# Reshaping a nanobody against an archaeal dehydratase

The target is a putative pterin-4-alpha-carbinolamine dehydratase from a Nitrososphaerota archaeon: MSVVKLLTKAKIESELKELDGWKLDRDFITKTFEFKTFMAGIRFVNDVAQIAEEEEHHPDIHIRYTTIRLSIQTHSEGGVTEWDIGLARRIENFLHQNPVTMR

The starting binder is a nanobody (VHH) of 124 residues: QVQLQESGGGLEQAGDSLRLSCAASGLTISINFMGWFRQAPGKEREFVAYIPSGSDITYYTNSVKGRFTISRDNAKNTVYLQMNSLKPEDTAVYYCARITPRTLTDPNDPFAYWGQGTQVTVSS

The predicted pose of the binder on its target:
């Protein structure tokens, strides 16, 4: 009777075709972002944090200087659900809406 | 300002069909999880259906599975609930919502947005 279901690998791969640079890594979807400056990366992290709060769904965020890696799963389910794909989509939509931020 | 406006409720006979509409403003439905909930008199608000952002896979509570269909029209920024084979126990106020994972178990989710509701009454 669960309304939160783990996605099959085939479904995850299908969804990721529309999300450039996101890939399935074991039980997470992940993407790495490169920035010209450390502070540009930190601003991106803060933007992601705000989106995550609004979605009530949070990624793992790894900061290595100007390289930011996001990894997303639904921890209570132990894998990838539609909610993880949805968070990635929100992040990508933000980036498309804010192209100056990425430069 | 986010606004969700439901319409299409009414009085129906058991076995009839009805389609509810939810027009959204201040919110883009294609990048949000949208859902329908209902509340019968004297009962808690309960989950009915949701549609994930960017996906056509849909999720339903067991009592409506096979009878109700949630869908959306991104061009009209509108979410629908097609209700077939109506039963008296479907009588409730139906609410459209923007939801998060928390909304499914907690109606007090501060990031959920709710419409005003539309009454559906099904007589035997």
């Amino acid at each position: 009777m669960s309304v939160v279901k783990l996605l099959t690998k085939a479904k995850i791969e299908s969804e990721l075709k529309e999300l450039d640079g996101w890939k399935l890594d074991r039980d997470f979807i992940t993407k790495t972002f490169e920035f010209k400056t450390f502070m540009a990366g930190i601003r991106f992290v803060n933007d992601v944090a705000q989106i995550a709060e609004e979605e009530e769904h949070h990624p793992d965020i790894h900061i290595r200087y100007t390289t930011i890696r996001l990894s997303i799963q639904t921890h209570s389910e132990g894998g990838v659900t539609e909610w993880d794909i949805g968070l990635a989509r929100r992040i990508e939509n933000f980036l498309h809406q804010n192209p100056v931020t990425m430069r | 300002q986010v606004q969700l406006q439901e319409s299409g409720g009414g009085l129906e006979q058991a076995g009839d069909s009805l389609r509810l509409s939810c027009a959204a403003s201040g919110l883009t439905i294609s990048i949000n999880f949208m859902g329908w909930f209902r509340q019968a008199p004297g009962k808690e608000r309960e989950f009915v259906a949701y549609i994930p952002s960017g996906s056509d896979i849909t999720y339903y509570t067991n009592s409506v599975k096979g009878r109700f269909t949630i869908s959306r029209d991104n061009a009209k920024n509108t979410v629908y609930l097609q209700m077939n084979s109506l039963k008296p126990e479907d009588t409730a106020v139906y609410y459209c919502a923007r939801i998060t994972p928390r909304t499914l178990t907690d109606p007090n989710d501060p990031f959920a947005y709710w419409g005003q509701g539309t009454q559906v009454t099904v007589s035997s």

Residues are numbered sequentially along each chain, without an antibody scheme. The site is largely helical. The target offers an acidic stretch from E53 to E56, nonpolar surface at V3, V4 and W83, and charged helix residues including K11, E82, R89 and R90. In the starting model, the binder's CDR1 and CDR2 loops meet the helix bearing target W83, while CDR3 reaches across W83 and the acidic stretch.

Every structure and binding outcome here is a computer prediction, with nothing measured. Each design mutates the binder and is compared with the parent sequence, meaning the best one so far.

## S53->D and T100->V

Relative to the starting sequence, would S53->D with T100->V be expected to raise or lower binding? Lower it sharply, most likely, so neither is kept.

In the parent, S53 of CDR2 hydrogen-bonds to target R89, and T100 of CDR3 rests against target E55 and E56. An aspartate near an arginine looks attractive, but this design has no reliable modelled pose, so its contacts cannot explain the loss.

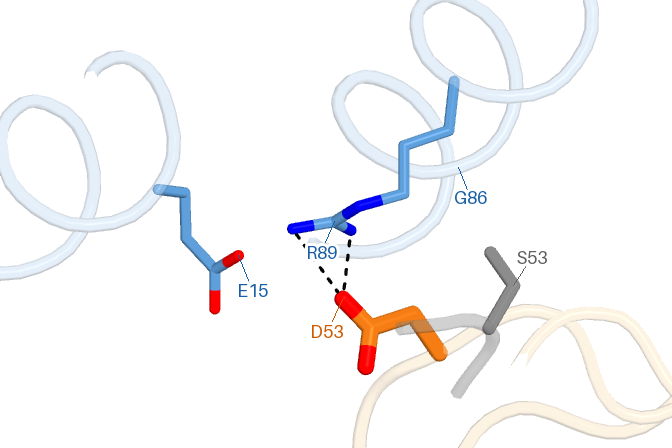
S53->D beside target E15, G86 and R89, with the old side chain gray, the new one orange and target residues blue. Here and below, any dashes link polar atoms that lie close in one sampled model; a bond that most other predictions lack is treated as absent in the text.

## Y50->L and R98->P

Does Y50->L with R98->P favour binding or disfavour it? The prediction is that it disfavours it, and the parent sequence stands.

Binder Y50 contacts target V3 and W83 and hydrogen-bonds to the V3 backbone; leucine, lacking a hydroxyl, only touches target V4. Binder R98 forms a salt bridge with target E55 and a hydrogen bond to the E54 backbone, and proline makes neither. These losses probably outweigh a new hydrogen bond from binder T100 to target E56.

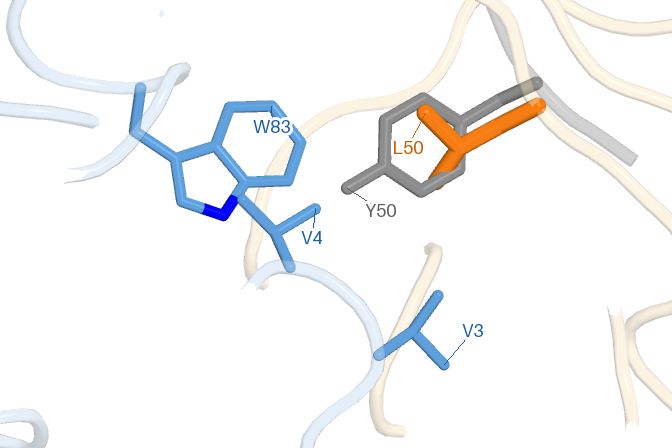
Y50->L with target V3, V4 and W83.

## T103->S and F111->K

Would you expect T103->S with F111->K to destabilise the complex? No, predicted stability stays about the same, and the parent sequence is retained.

Neither threonine nor serine at CDR3 position 103 holds a contact. Binder F111 lies along target E53, E54 and E56, whereas lysine keeps the E56 contact and hydrogen-bonds to the E53 backbone. Meanwhile binder R102 loses its salt bridge to target E56, so the gains and losses may cancel.

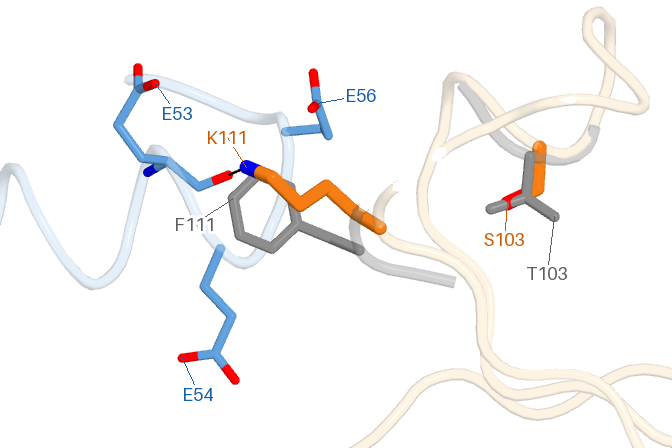
F111->K and T103->S with target E53, E54 and E56.

## F33->I and P52->Y

What do F33->I and P52->Y do to the strength of the complex? They are predicted to weaken it greatly and are dropped.

F33 of CDR1 covers target E82, W83 and G86, and P52 of CDR2 also meets E82. Glycine leaves room on a helix for a flat ring, which isoleucine may replace poorly, while tyrosine may crowd its neighbours. No dependable pose emerges to test either idea.

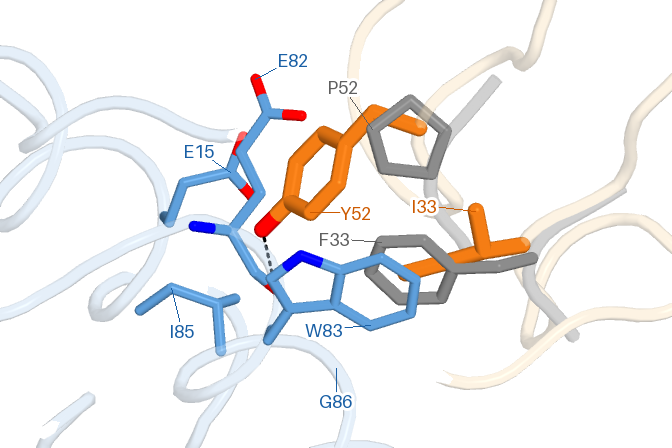
P52->Y and F33->I near target E82, W83 and G86.

## R98->P and T100->G

Should R98->P with T100->G raise or lower binding? It is expected to lower it substantially, leaving the parent sequence in place.

Both CDR3 residues normally engage the target's acidic stretch. Proline removes the charge that pairs with target E55, and glycine removes the side chain lying against E55 and E56. Both could also reshape the loop, although the binder's placement is too uncertain to tell.

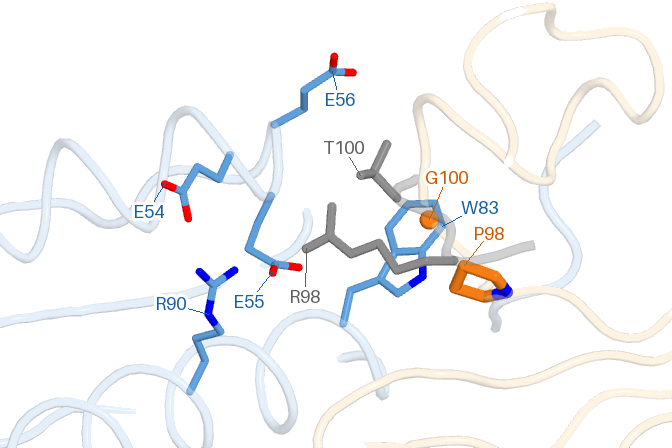
T100->G and R98->P near target E54, E55 and E56.

## S53->H and F111->R

Is binding favoured or disfavoured by S53->H with F111->R? Strongly disfavoured, by prediction, and the pair is set aside.

Histidine is much bulkier than the serine that bonds to target R89, and may not fit there. Arginine offers a complementary charge to target E53, E54 and E56 but gives up the ring resting on them. Without a trustworthy pose, the cause stays open.

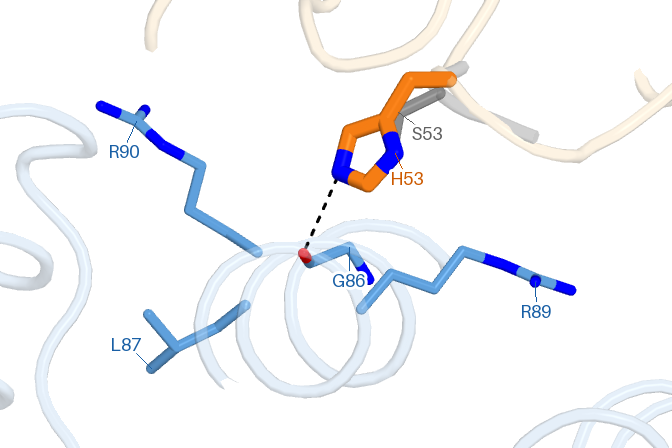
S53->H beside target G86, L87, R89 and R90.

## G54->P and I99->T

Would G54->P with I99->T destabilise the complex? Yes, the modelled complex is severely destabilised, so neither mutation goes forward.

Binder G54 only grazes target E15 and R89, but glycine permits backbone shapes that proline forbids. Binder I99 sits against target W83, where threonine would offer less nonpolar surface. Either could matter, and the design yields no convincing arrangement to distinguish them.

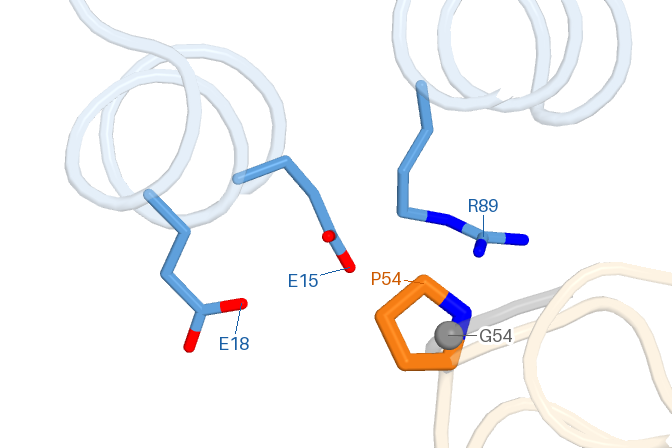
G54->P near target E15, E18 and R89.

## I31->W and P101->D

How does the strength of the complex respond to I31->W with P101->D? Its computed strength falls steeply, and the parent sequence stays.

I31 of CDR1 touches target R90 and N93, while P101 of CDR3 touches target E56 and W83. Aspartate would bring negative charge close to E56, and tryptophan needs far more room than isoleucine. Repulsion and crowding are only guesses, since the binder cannot be placed with confidence.

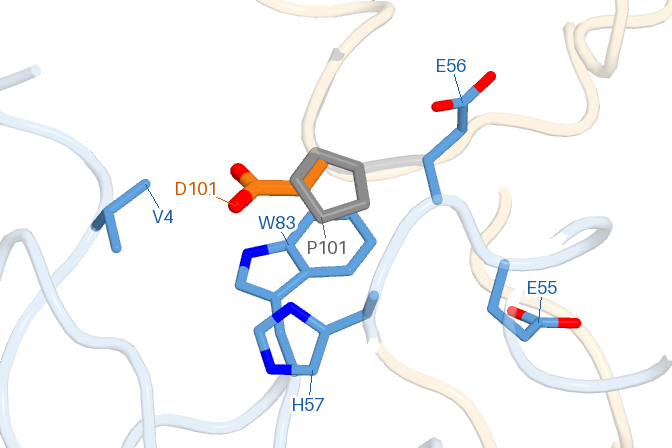
P101->D among target V4, E55, E56, H57 and W83.

## P101->W and F111->R

Against the parent sequence, would P101->W with F111->R raise or lower predicted binding? Lower it, most likely, so both are left behind.

The tryptophan reaches target V4, T74 and W83, and its backbone hydrogen-bonds to that of target E55. The arginine, however, finds no lasting partner where phenylalanine lay along the acidic stretch. Binder I31 also loses target R90, and binder N62 loses target M1. A richer contact at one position apparently need not repay losses elsewhere.

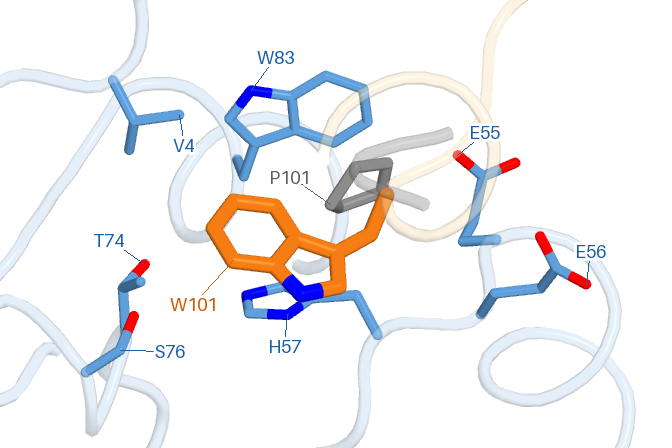
P101->W with target V4, E55, T74 and W83.

## F33->W and P101->V

Do F33->W and P101->V favour binding or disfavour it? They heavily disfavour it in the model and are not kept.

Tryptophan preserves aromatic character at binder position 33, but may be too large for the space over target E82, W83 and G86. Valine keeps position 101 nonpolar while releasing proline's backbone constraint. The pose is unresolved, so neither can be singled out.

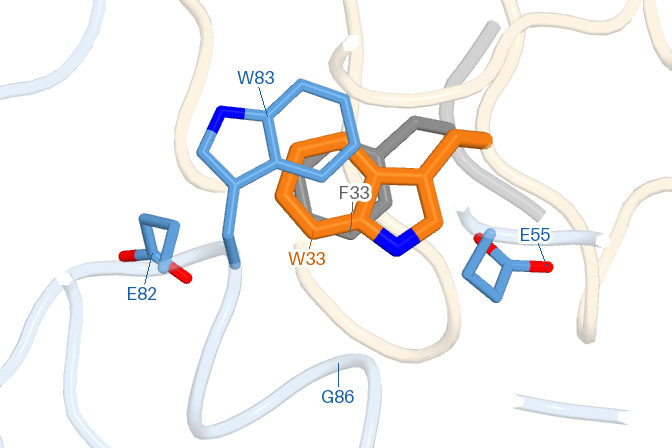
F33->W against target E55, E82, W83 and G86.

## I31->L and P101->R

Would you expect I31->L with P101->R to destabilise the complex? No, it is predicted to be stabilised, and this design becomes the parent sequence.

Leucine keeps the contact with target N93 but lets go of R90. Arginine stays against target W83, exchanges E56 for V4, and hydrogen-bonds to target S76. Its long nonpolar stem and polar tip plausibly suit this mixed surface, though the paired mutations share the credit.

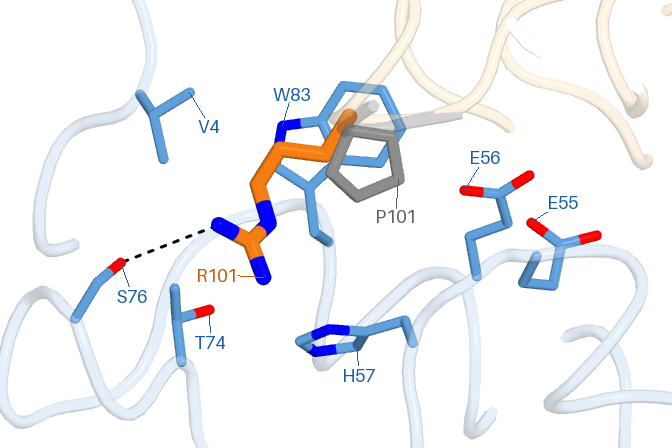
P101->R with target V4, E56, S76 and W83.

## Y50->G and S55->D

What do Y50->G and S55->D do to the complex? They weaken it markedly in the prediction, so the parent sequence with L31 and R101 stands.

Glycine erases the tyrosine's packing and hydrogen bonds with target V3 and W83. Binder S55 only brushes target E15 and E82, and aspartate holds neither. Binder I99 also loses target W83 and binder F33 loses E82, although binder D56 gains a salt bridge to target K11. The tyrosine may help organise its neighbours.

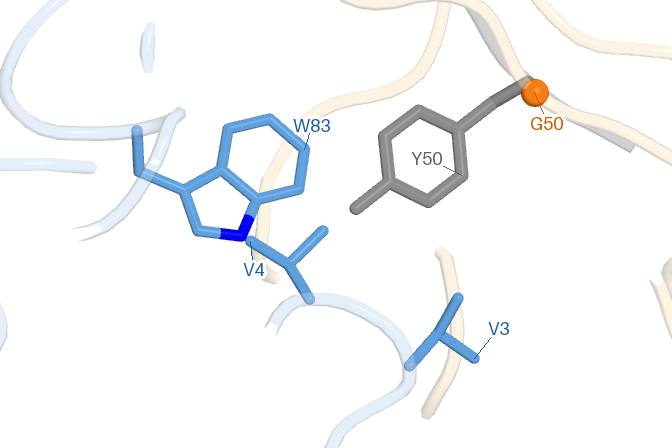
Y50->G beside target V3, V4 and W83.

## L31->V and R98->Y

Would L31->V with R98->Y be expected to raise or lower binding? Lower it by a wide margin, most likely, and both are discarded.

Valine shortens the side chain that reaches target N93. Tyrosine would relieve the proximity of binder R98 to the similarly charged target R90, but cannot make the salt bridge to target E55. That may be a poor trade, though there is no credible pose to inspect.

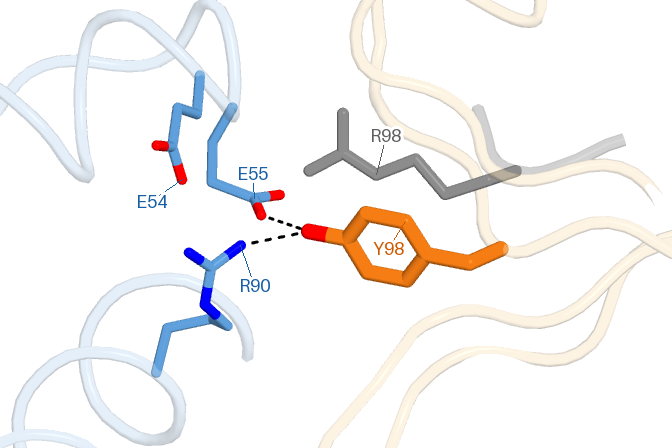
R98->Y near target E54, E55 and R90.

## F33->I and Y59->A

Does F33->I with Y59->A work for binding or against it? Strongly against it, as computed, and the parent sequence is unchanged.

Binder F33 covers target E82, W83 and G86, while Y59 of CDR2 spans target V3 and E82. Removing both rings probably strips away much of the central packing, and the model settles on no clear binding geometry.

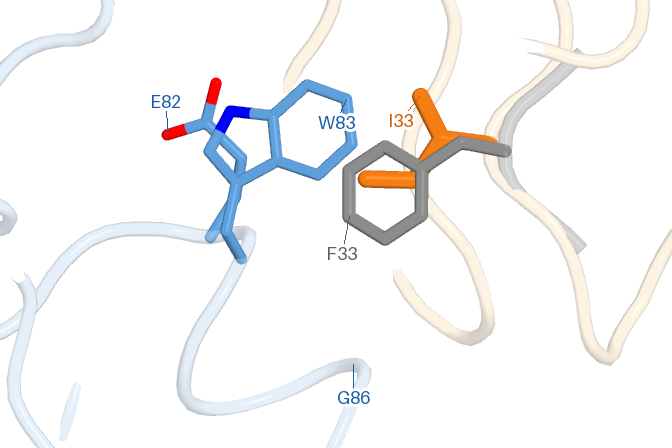
F33->I against target E82, W83 and G86.

## R101->I and F111->Y

Are R101->I and F111->Y likely to destabilise the complex? No, the modelled complex is more stable, and both join L31 in the parent sequence.

Isoleucine gives up the hydrogen bond to target S76 but retains V4 and W83, so that bond seems dispensable. Binder L104 also regains contact with target W83. Tyrosine lies along target E53, E54 and E56 just as phenylalanine does. Better nonpolar packing is a reasonable explanation, but neither mutation is tested alone.

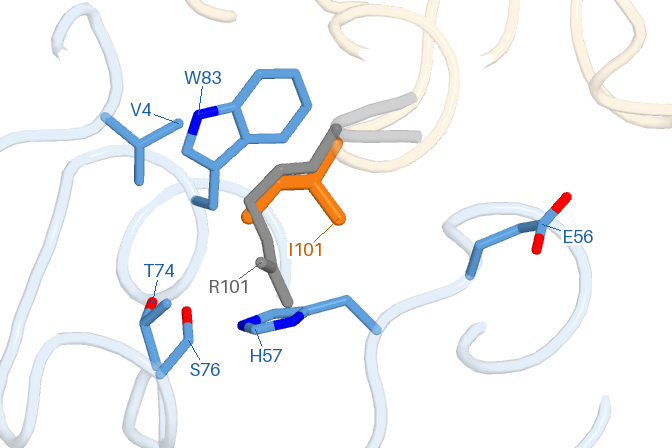
R101->I with target V4, S76 and W83.

## N32->Y and I57->S

What do N32->Y and I57->S do to the strength of the complex? They are predicted to strengthen it, and both are carried forward.

In CDR1, asparagine hardly reaches target R90, whereas tyrosine lies against it. In CDR2, isoleucine simply touches target K11, whereas serine hydrogen-bonds to both K11 and E82. Target E82 also gains a hydrogen bond from binder Y59 and loses the one from binder S55. A ring against arginine and a hydroxyl between charged groups could each contribute.

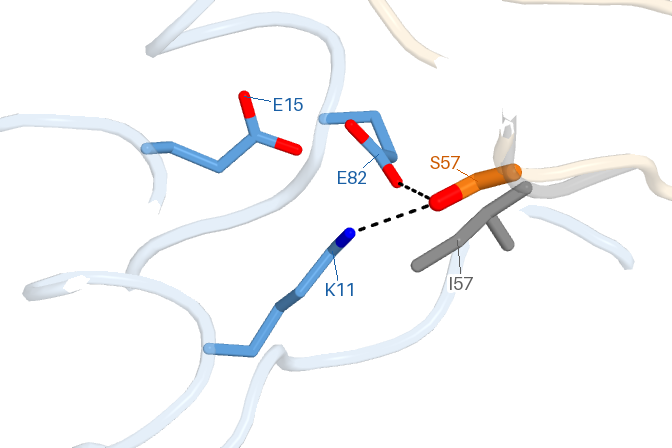
I57->S beside target K11, E15 and E82.

## R98->N and T100->W

Relative to this parent sequence, would R98->N with T100->W raise or lower binding? A large drop is predicted, so neither is adopted.

Asparagine lacks the reach and charge with which arginine engages target E54 and E55. Tryptophan may overfill the place that threonine occupies against target E55 and E56. This reasoning rests on the parent's structure, because the design has no reliable pose of its own.

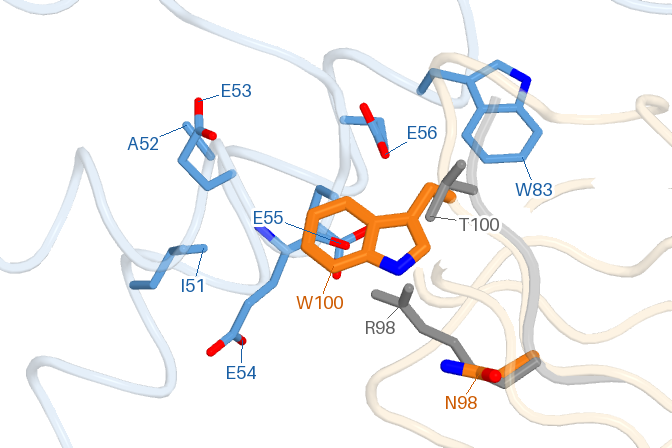
T100->W and R98->N laid onto the parent's pose, near target E53, E54, E55, E56 and W83.

## T100->F and Y111->H

Does T100->F with Y111->H favour binding or disfavour it? It greatly disfavours predicted binding, and the parent sequence holds.

Phenylalanine meets target E54 and E55 instead of E55 and E56, and histidine retains only a glancing touch on E56. The whole binder shifts: its L31 reaches target Q97, while its F33 leaves target E82 and W83 and its framework F47 leaves target V3. The new peripheral contacts seem a poor substitute for the central ones.

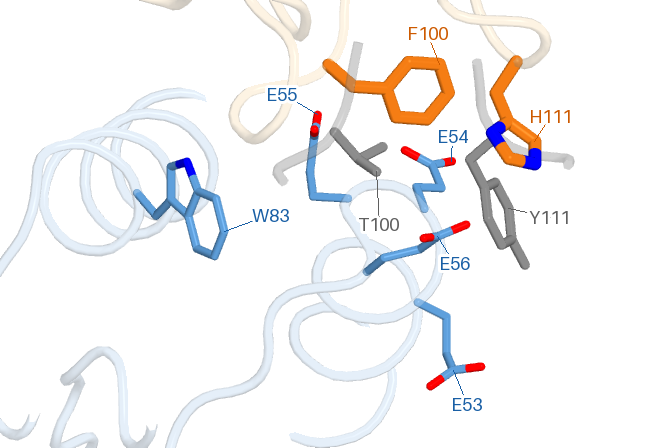
T100->F and Y111->H with target E53, E54, E55, E56 and W83.

## T100->D and Y111->A

Would you expect T100->D with Y111->A to destabilise the complex? Yes, its computed stability falls a long way, and the pair is rejected.

Aspartate still touches target E56, but now sets one negative charge against another. Alanine loses the tyrosine's contacts with target E53, E54 and E56. Repulsion and lost packing probably combine, even though binder D109 no longer sits close to target E56.

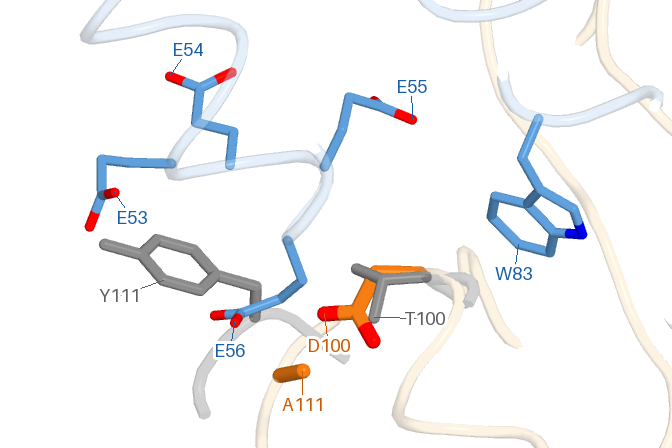
T100->D and Y111->A with target E53, E54, E55, E56 and W83.

## What this target wants from a binder

The best design overall carries I31->L, N32->Y, I57->S, P101->I (by way of arginine) and F111->Y. Its interface is modelled with confidence, and it is predicted to bind far better than the starting nanobody.

Its sequence is: QVQLQESGGGLEQAGDSLRLSCAASGLTISLYFMGWFRQAPGKEREFVAYIPSGSDSTYYTNSVKGRFTISRDNAKNTVYLQMNSLKPEDTAVYYCARITIRTLTDPNDPYAYWGQGTQVTVSS

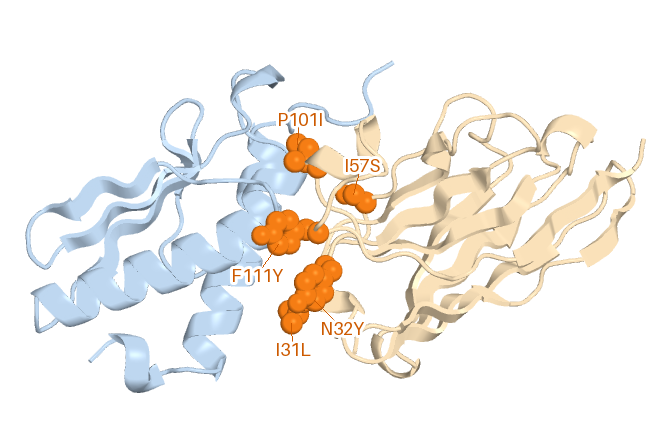
The whole final complex, with the target pale blue, the binder pale orange and side chains that differ from the start as orange spheres.

The predictions favour a nonpolar centre around target W83, V3 and V4. The binder supplies it with aromatic F33, F47, Y50 and Y59 and aliphatic I99, I101 and L104. Position 101 accepts arginine or isoleucine in improved designs, both reaching target V4 and W83, although tryptophan reaches them too in a design that fares worse.

Along the target's acidic stretch, the predictions favour binder R98 paired with target E55, a compact threonine at 100, and a ring such as tyrosine at 111, where lysine also appears tolerable. Around the edges, they favour binder L31 and Y32 against target N93 and R90, and small serines at 53 and 57, the former bonding through its backbone to target R89 and the latter reaching target K11 and E82.

The changes to avoid are replacing binder F33, Y50, S53, R98 or T100, and adding negative charge beside target E56. Every design that does so is predicted to bind less well. Because the mutations all come in pairs, these preferences are inferences, and they are firmest at R98 and T100, where several different replacements point the same way.